Designing an antibody Fv against an HPt domain

A tryptophan stood out on one helix of the target, an HPt domain-containing protein from a Rhodospirillaceae bacterium. It lay a turn away from a histidine, in a helical site that also included a tyrosine-rich and leucine-rich surface. The binder was an antibody Fv. Every structure and every effect on binding described here was predicted by computer, and none was measured.

The target sequence: MASEPGPAIDLDHLGIYTQGNRDLELELLTMFLPNAQGYVDAMAEQAEVVHDSEAWWMSAHSLKGVSLGVGAGQLAELAEAAELLRDGAAHRRQEQIAALRSALERVRRFVAELG

The starting heavy and light chains: VH: QVQLVQSGAEVKKPGASVKVSCKASGYTFTDYYISWVRQAPGQGLEWMGWISPKSGYTNYAQKLQGRVTMTTDTSTSTAYMELRSLRSDDTAVYYCARVNQRGFDAIDLWGRGTLVTVSS VL: DIQMTQSPSSVSASVGDRVTITCRASQGIFILLAWYQQKPGKAPKLLIYAFFILQSGVPSRFSGSGSGTDFTLTISSLQPEDFATYYCQQSFNIPPTFGGGTKVEIK

This is the structural model for those sequences.
């Protein structure tokens, strides 16, 4: 039985900044996606190297911040969980990357349908 | 009242340590990171590091690594910054600052600052 | 580390003038730029975050613009209380670095 996740983007939160301006929302989210992808890609490289636990945490923290800012709730929760894997086992960090990639794809599809 | 209240000014000799406190009130302490930022007389702002009260995790500025320790006490909603092996160029105003993650990691609340003077 | 270059380092202006201050990042920082105002003897105060969003309580004469690496703070009609030093800060990467500051002085 599939769970019912929250929306990929909380438009009520983003609307605080945009006042419901759809063009501005699309501009912000379109800029967000490649930056979020960059953080996930950096984390994926760092997941294979145990000595880079600080780099892992820094990327996870940054991803959490930008995700919270634009209202990407699921991605933010997963990034916070990734922060807690700073000193975690490599396989757990790799599992987290798979979850992050899935959540980011949800956001990408949401933005494509919004536009 | 949402505020950060810092401990009072300190005068120290080179080689000593200082520990500045920062008591938060009016908000949920564990929901925000606390940054420490210092400003030498007539100079700009320098980020020293931050701490998550929720997890205890820290990041320190590279130039201060090994000399600085940041801690929190969630039972009193208080953050602490300790700087060791003080030098004259550590003379500065030390600010604690609240990082708003939902506000794109901007600092939306500052303490009034604590002057630390290091003189021989 | 991402270097933040502010210009000018100081500007002399009269009440009513339009003042612009620029901040350039050494690499792209997305939208993650904040502006702070600091008056002598006081703590900084957040003016703008996400490069263009005014913090609650900040007068509308302040505005932010830019993208990527180049950002501008504008004061459309300078008021007596606006004479202060202004700092930009990026929060894209750790460490979150500040610009060197721009002092706005009365002419």
């Amino acid at each position: 039985m599939a769970s019912e996740p929250g929306p990929a983007i909380d438009l009520d939160h983003l609307g605080i900044y945009t006042q419901g301006n759809r063009d501005l929302e699309l501009e912000l989210l379109t800029m967000f996606l490649p930056n979020a992808q960059g953080y996930v890609d950096a984390m994926a490289e760092q997941a294979e190297v145990v000595h880079d636990s600080e780099a892992w945490w820094m990327s996870a923290h940054s991803l959490k911040g930008v995700s919270l800012g634009v209202g990407a709730g699921q991605l933010a929760e997963l990034a916070e969980a990734a922060e807690l894997l700073r000193d975690g086992a490599a396989h757990r960090r790799q599992e987290q990357i798979a979850a992050l990639r899935s959540a980011l794809e949800r956001v990408r599809r949401f933005v494509a349908e919004l536009g | 009242q949402v505020q950060l209240v810092q401990s009072g000014a300190e005068v120290k000799k080179p080689g000593a340590s200082v520990k500045v406190s920062c008591k938060a009130s009016g908000y949920t302490f564990t929901d925000y990171y606390i940054s420490w930022v210092r400003q030498a007389p007539g100079q700009g702002l320098e980020w020293m590091g931050w701490i998550s009260p929720k997890s205890g995790y820290t990041n320190y500025a590279q130039k201060l690594q090994g000399r600085v320790t940041m801690t929190t006490d969630t039972s009193t909603s208080t953050a602490y910054m300790e700087l060791r092996s003080l030098r004259s160029d550590d003379t500065a105003v030390y600010y604690c600052a609240r990082v708003n993650q939902r506000g794109f990691d901007a600092i939306d609340l500052w303490g009034r600052g604590t002057l630390v003077t290091v003189s021989s | 580390d991402i270097q933040m270059t502010q210009s000018p380092s100081s500007v002399s202006a009269s009440v009513g003038d339009r003042v612009t201050i620029t901040c350039r990042a050494s690499q792209g920082i997305f939208i993650l730029l904040a502006w702070y105002q600091q008056k002598p003897g006081k703590a900084p105060k957040l003016l703008i975050y996400a490069f263009f969003i005014l913090q609650s309580g900040v007068p509308s004469r302040f505005s932010g613009s830019g993208s990527g690496t180049d950002f501008t703070l504008t004061i459309s009609s300078l008021q007596p209380e606006d004479f202060a030093t202004y700092y930009c800060q990026q929060s894209f990467n750790i460490p979150p670095t500040f610009g060197g500051g721009t002092k706005v002085e009365i002419k």

Numbering ran sequentially along each chain, without an antibody scheme. In the starting model, heavy-chain aromatics gathered around target Trp57 and His61, CDR-H3 reached target Tyr17, and CDR-L1 covered the hydrophobic patch around target Met31 and Val66. Each variant was made from the parent, meaning the best design so far, and compared with it.

Variant 1. Heavy Y33K replaced a CDR-H1 tyrosine that lay against target Trp57 and His61 and hydrogen-bonded to His61 and Glu83. It left the Fv a weaker predicted binder and was dropped. The model could not place this variant reliably, so its contacts were uncertain. A flexible, charged lysine was probably a poor substitute for a flat ring beside two target rings.

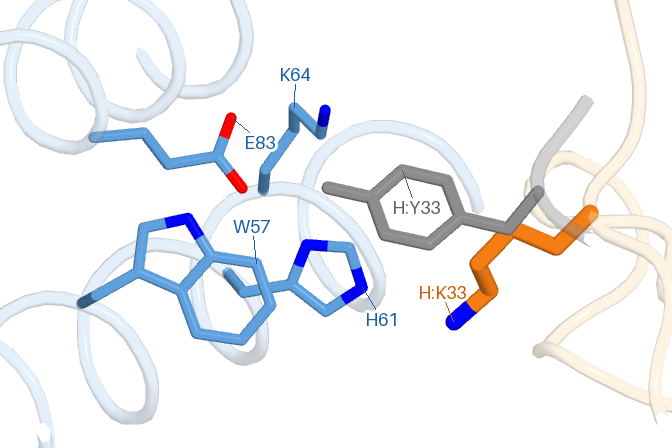
Heavy Y33K is shown with the old side chain in gray, the new one in orange, and target Trp57, His61, Lys64 and Glu83 in blue. These views use one predicted model apiece and draw its polar contacts as dashes; the text counts only contacts that most of the models share.

Variant 2. Heavy R102P changed a CDR-H3 arginine that touched target Leu68 and made a backbone hydrogen bond to target Tyr17. It was expected to leave binding about as it was, so the parent stayed. Proline kept the Leu68 contact but lost the bond, and light Ile94 left target His61. Meanwhile, heavy Gln101 bonded to the His61 backbone and met target Lys64, so gains and losses may have cancelled.

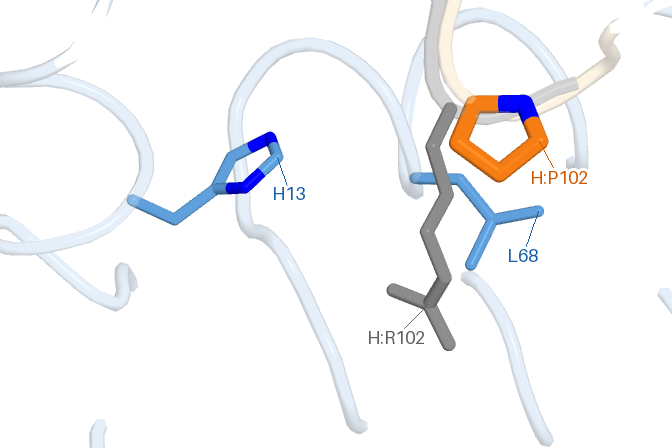
Heavy R102P is shown with target His13 and Leu68.

Variant 3. The binder was changed by light F30K, at a CDR-L1 phenylalanine nestled among target Met31, Phe32, Asn35 and Val66. What followed was a predicted impairment of binding, and phenylalanine stayed. No dependable arrangement emerged for the variant. Putting a charge into this largely nonpolar patch was the likely cost.

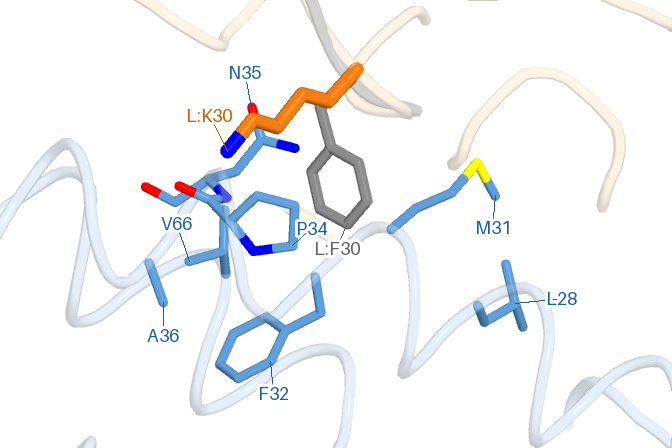
Light F30K is laid onto the parent's pose, among target residues including Met31, Phe32, Asn35 and Val66.

Variant 4. Light N93D altered a CDR-L3 asparagine that only grazed target Tyr39 and Ser62. Next to the parent, this variant was predicted to bind about equally well, and it was not kept. Aspartate made no lasting contact, which suggested that little had depended on this side chain in that parent.

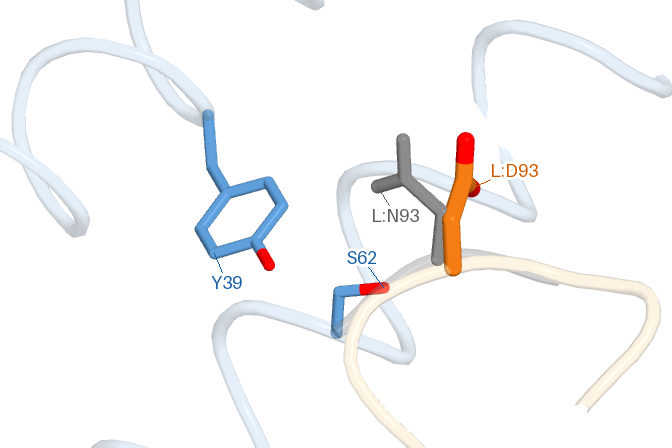
Light N93D is shown with target Tyr39 and Ser62.

Variant 5. Heavy N59T replaced a CDR-H2 asparagine that hydrogen-bonded to target Glu54 and rested on target Trp57. Computed binding stayed roughly level, and the parent was retained. Threonine merely brushed both residues, and light Ile31 lost touch with target Leu28. The hydrogen bond may have been worth little, as often happens where water can take a partner's place.

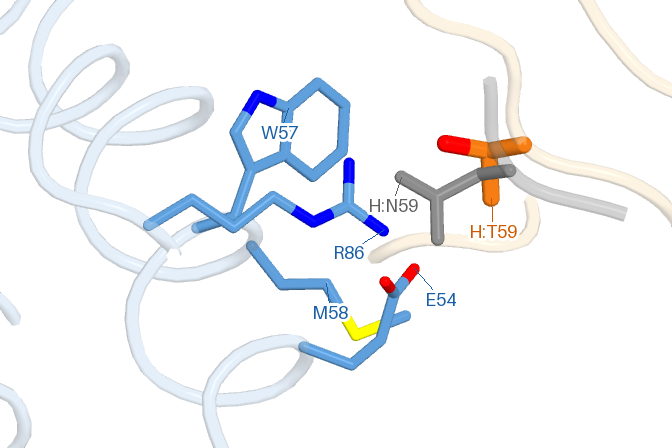
Heavy N59T is shown with target Glu54, Trp57, Met58 and Arg86.

Variant 6. Heavy F104Y added a hydroxyl to the CDR-H3 ring that pressed against target Tyr17 and Gly69. In the prediction, this left the Fv a far weaker binder, and it was discarded. The variant had no trustworthy pose to inspect. One plausible reading was that glycine let the ring approach the helix so closely that a hydroxyl found neither room nor a bonding partner.

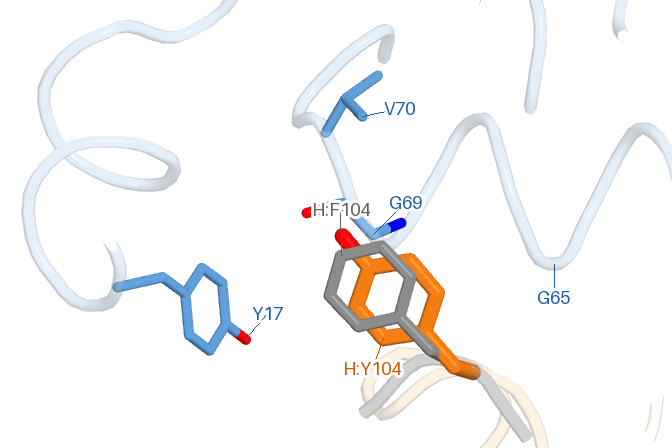
Heavy F104Y is shown with target Tyr17, Gly65, Gly69 and Val70.

Variant 7. Light I31V shortened a CDR-L1 isoleucine that contacted target Leu28 and Met31. It was expected to weaken binding and was set aside. Valine scarcely reached either residue. The lost nonpolar contact apparently outweighed a new hydrogen bond between light Asn93 and target Tyr39.

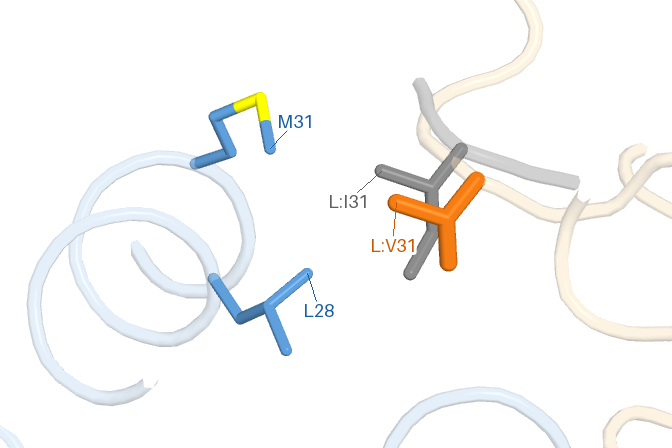
Light I31V is shown with target Leu28 and Met31.

Variant 8. The binder was changed by light F92Q in CDR-L3, where phenylalanine leaned on target Asn35 and Tyr39 while its backbone bonded to target Tyr39 and Ser62. What followed was a predicted enhancement of binding, and this became the parent. Glutamine preserved both backbone bonds and added a side-chain hydrogen bond to Tyr39. A polar partner seemed to suit that tyrosine, even though light Ile31 lost its packing with target Leu28 and Met31.

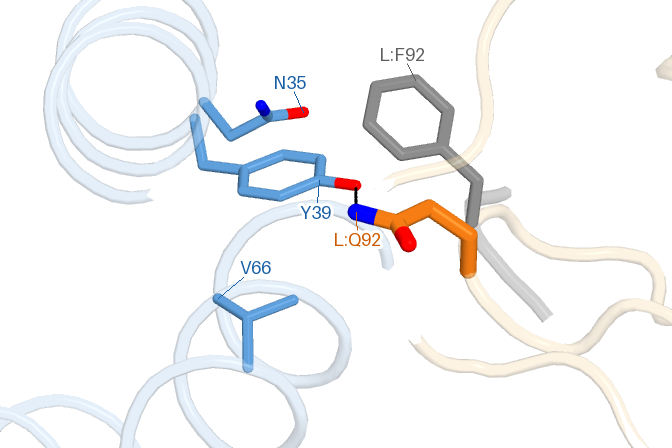
Light F92Q is shown with target Asn35, Tyr39 and Val66.

Variant 9. Light F30Y modified the ring that now touched target Leu28, Met31, Phe32, Asn35, Val66 and Val70. Beside the parent, the variant bound about equally well in the model and was not adopted. Tyrosine kept most of the packing, gave up that with Leu28 and Val70, and hydrogen-bonded to the Leu28 backbone, while some heavy-chain contacts shifted. Taken with the lysine result, this suggested that the position needed a ring and could tolerate a hydroxyl.

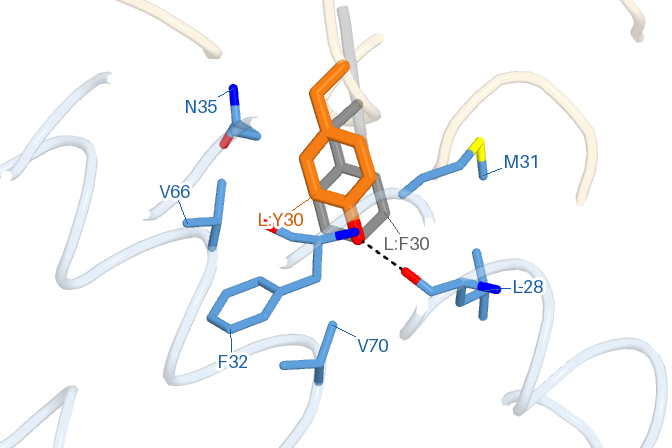
Light F30Y is shown with target Leu28, Met31, Phe32, Asn35, Val66 and Val70.

Variant 10. Light I31L moved the branch point of a side chain that by now only skimmed target Val66. Predicted binding rose, and the replacement was carried forward. Leucine settled against target Gly69, heavy Asp105 against target His61, and light Gln92 against Val66. Leucine branches farther from the backbone than isoleucine or valine, which may have put its bulk within better reach of the target.

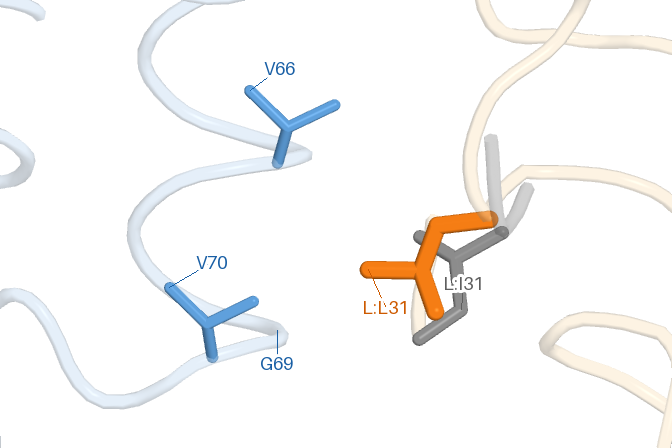
Light I31L is shown with target Val66, Gly69 and Val70.

Variant 11. Light F51G removed a CDR-L2 ring that sat on target Leu28. It left the Fv a much weaker predicted binder, so the parent stood. Glycine held no contact, and light Leu31 came away from target Gly69. The ring probably both covered Leu28 and supported the neighbouring loop, and glycine may also have loosened the backbone.

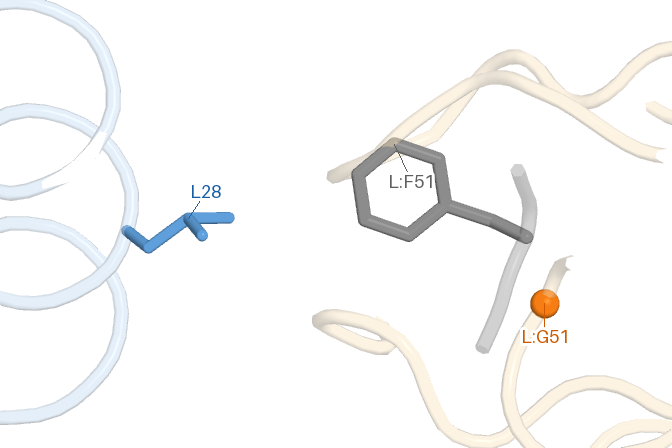
Light F51G is shown with target Leu28.

Variant 12. Light L32N put an amide in place of a CDR-L1 leucine lying over target Gly65 and Val66. It was expected to weaken binding and was not kept. Asparagine hardly met Val66, and the contacts gained with light I31L disappeared. Heavy Lys54 formed a salt bridge with target Glu80 and light Leu31 reached target Leu28, but these apparently could not offset a polar group facing a nonpolar stretch of helix.

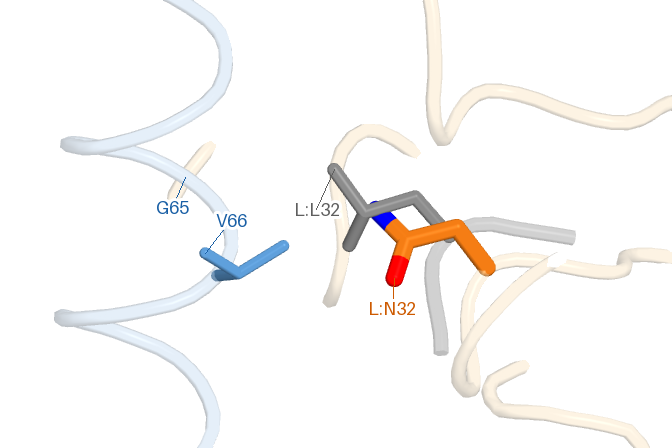
Light L32N is shown with target Gly65 and Val66.

Variant 13. The binder was changed by heavy Y33F, which took the hydroxyl off the ring resting on target Trp57 and His61. The computed consequence was impaired binding, and tyrosine remained. Phenylalanine held on to Trp57 but lost His61. Since lysine had also fallen short, ring and hydroxyl together seemed to matter, perhaps because the hydroxyl helped orient the ring.

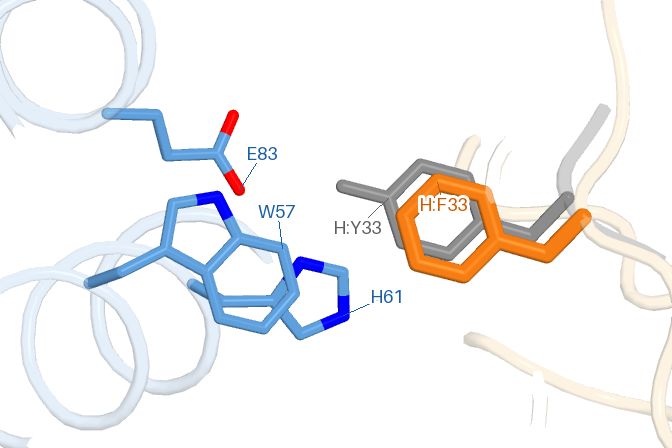
Heavy Y33F is shown with target Trp57, His61 and Glu83.

Variant 14. Heavy D105S/light I53T changed a CDR-H3 aspartate that touched and hydrogen-bonded to target His61, along with a CDR-L2 isoleucine on target Tyr17. Next to the parent, this variant was predicted to bind far worse, and both replacements were dropped. Serine made no stable contact. Threonine still met Tyr17, although light Phe52 no longer did. Losing the histidine bond was a plausible cause, but neither replacement was tested alone.

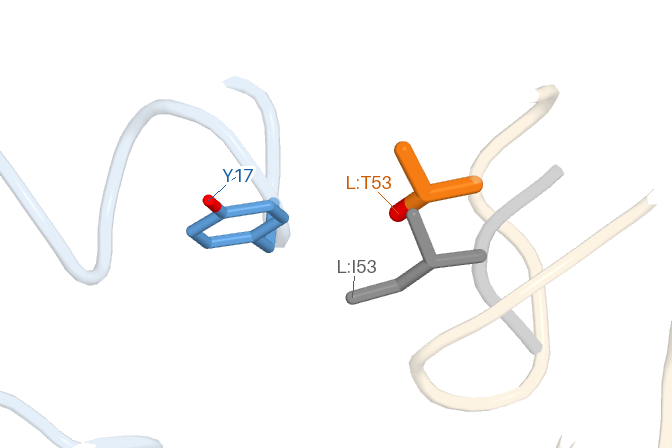
Light I53T is shown with target Tyr17.

Variant 15. Heavy W50V shrank a CDR-H2 tryptophan that spanned target Trp57 and His61. Modelled binding dropped, and tryptophan was retained. Valine failed to engage the target, and the Fv shifted. CDR-H3 gained contacts with target His13 and Tyr17, while heavy Tyr33 lost target Trp57 and heavy Tyr57 lost target Arg86 and Asp87. The broad indole had probably helped seat this side of the interface.

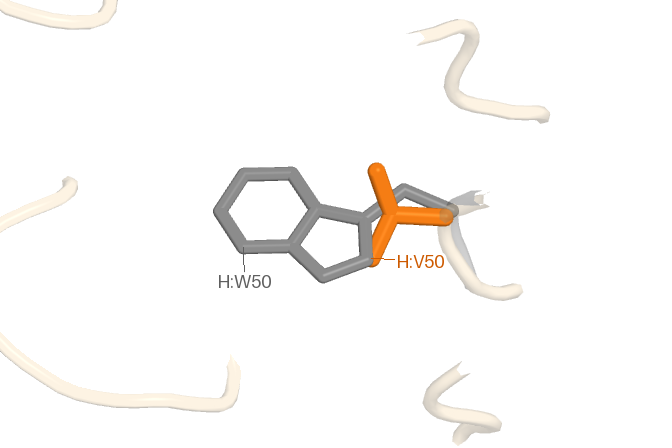
Heavy W50V is shown with the parent laid onto the new pose and no target residue near enough to draw.

Variant 16. Heavy V99D/light I94P replaced a CDR-H3 valine with no persistent target contact and a CDR-L3 isoleucine that by then touched only target Met58. The pair left the Fv a stronger predicted binder and was kept. Aspartate also stayed clear of the target, while proline fitted against target Trp57, Met58 and His61. Heavy Tyr57 bonded to target Trp57, the heavy Arg102 backbone bonded to target His13, and light Leu31 met target Val66. In exchange, heavy Tyr33 and Trp50 left Trp57, and heavy Tyr57 left target Arg86. Proline's compact ring may have suited this surface, but the credit could not be divided between the replacements.

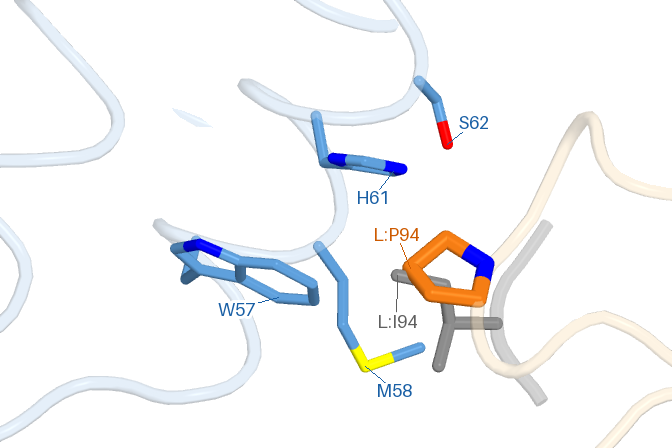
Light I94P is shown with target Trp57, Met58, His61 and Ser62.

That last variant was the best overall, carrying heavy V99D and light I31L/F92Q/I94P. It was predicted to bind far better than the starting design, and its interface was modelled with confidence.

The final sequences: VH: QVQLVQSGAEVKKPGASVKVSCKASGYTFTDYYISWVRQAPGQGLEWMGWISPKSGYTNYAQKLQGRVTMTTDTSTSTAYMELRSLRSDDTAVYYCARDNQRGFDAIDLWGRGTLVTVSS VL: DIQMTQSPSSVSASVGDRVTITCRASQGIFLLLAWYQQKPGKAPKLLIYAFFILQSGVPSRFSGSGSGTDFTLTISSLQPEDFATYYCQQSQNPPPTFGGGTKVEIK

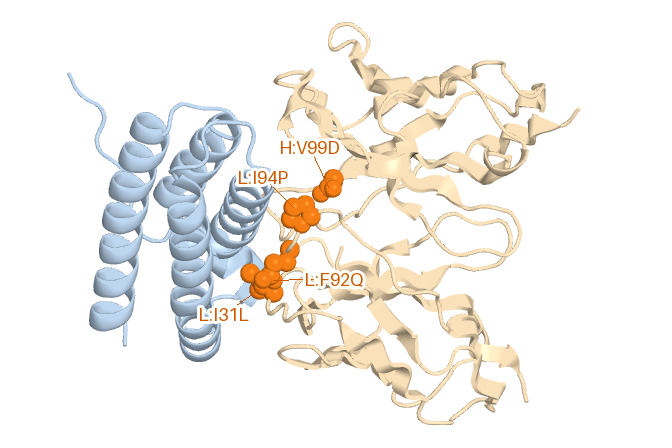
The whole final complex is shown with the target in pale blue, the binder in pale orange, and side chains that differ from the start as orange spheres.

So what did this target want from a binder? Around target Trp57 and His61, the predictions favored tryptophan at heavy 50 and tyrosine at heavy 33, although that tyrosine was not among the final contacts. Proline at light 94 was favored together with aspartate at heavy 99. Keeping heavy Asp105 and light Ile53 was likewise supported only as a pair.

Across the surface formed by target Tyr17, Leu28, Met31, Val66 and Gly69, the predictions favored substantial nonpolar side chains: phenylalanine at heavy 104 and light 51, phenylalanine or tyrosine at light 30, and leucine at light 31 and 32. Beside target Tyr39, they preferred a hydrogen-bonding glutamine at light 92. Heavy 59, heavy 102 and light 93 each tolerated the one replacement tried. The changes to avoid, by these predictions, were lysine in place of the contacting rings, smaller or polar side chains in place of the hydrophobic anchors, and a hydroxyl on heavy Phe104.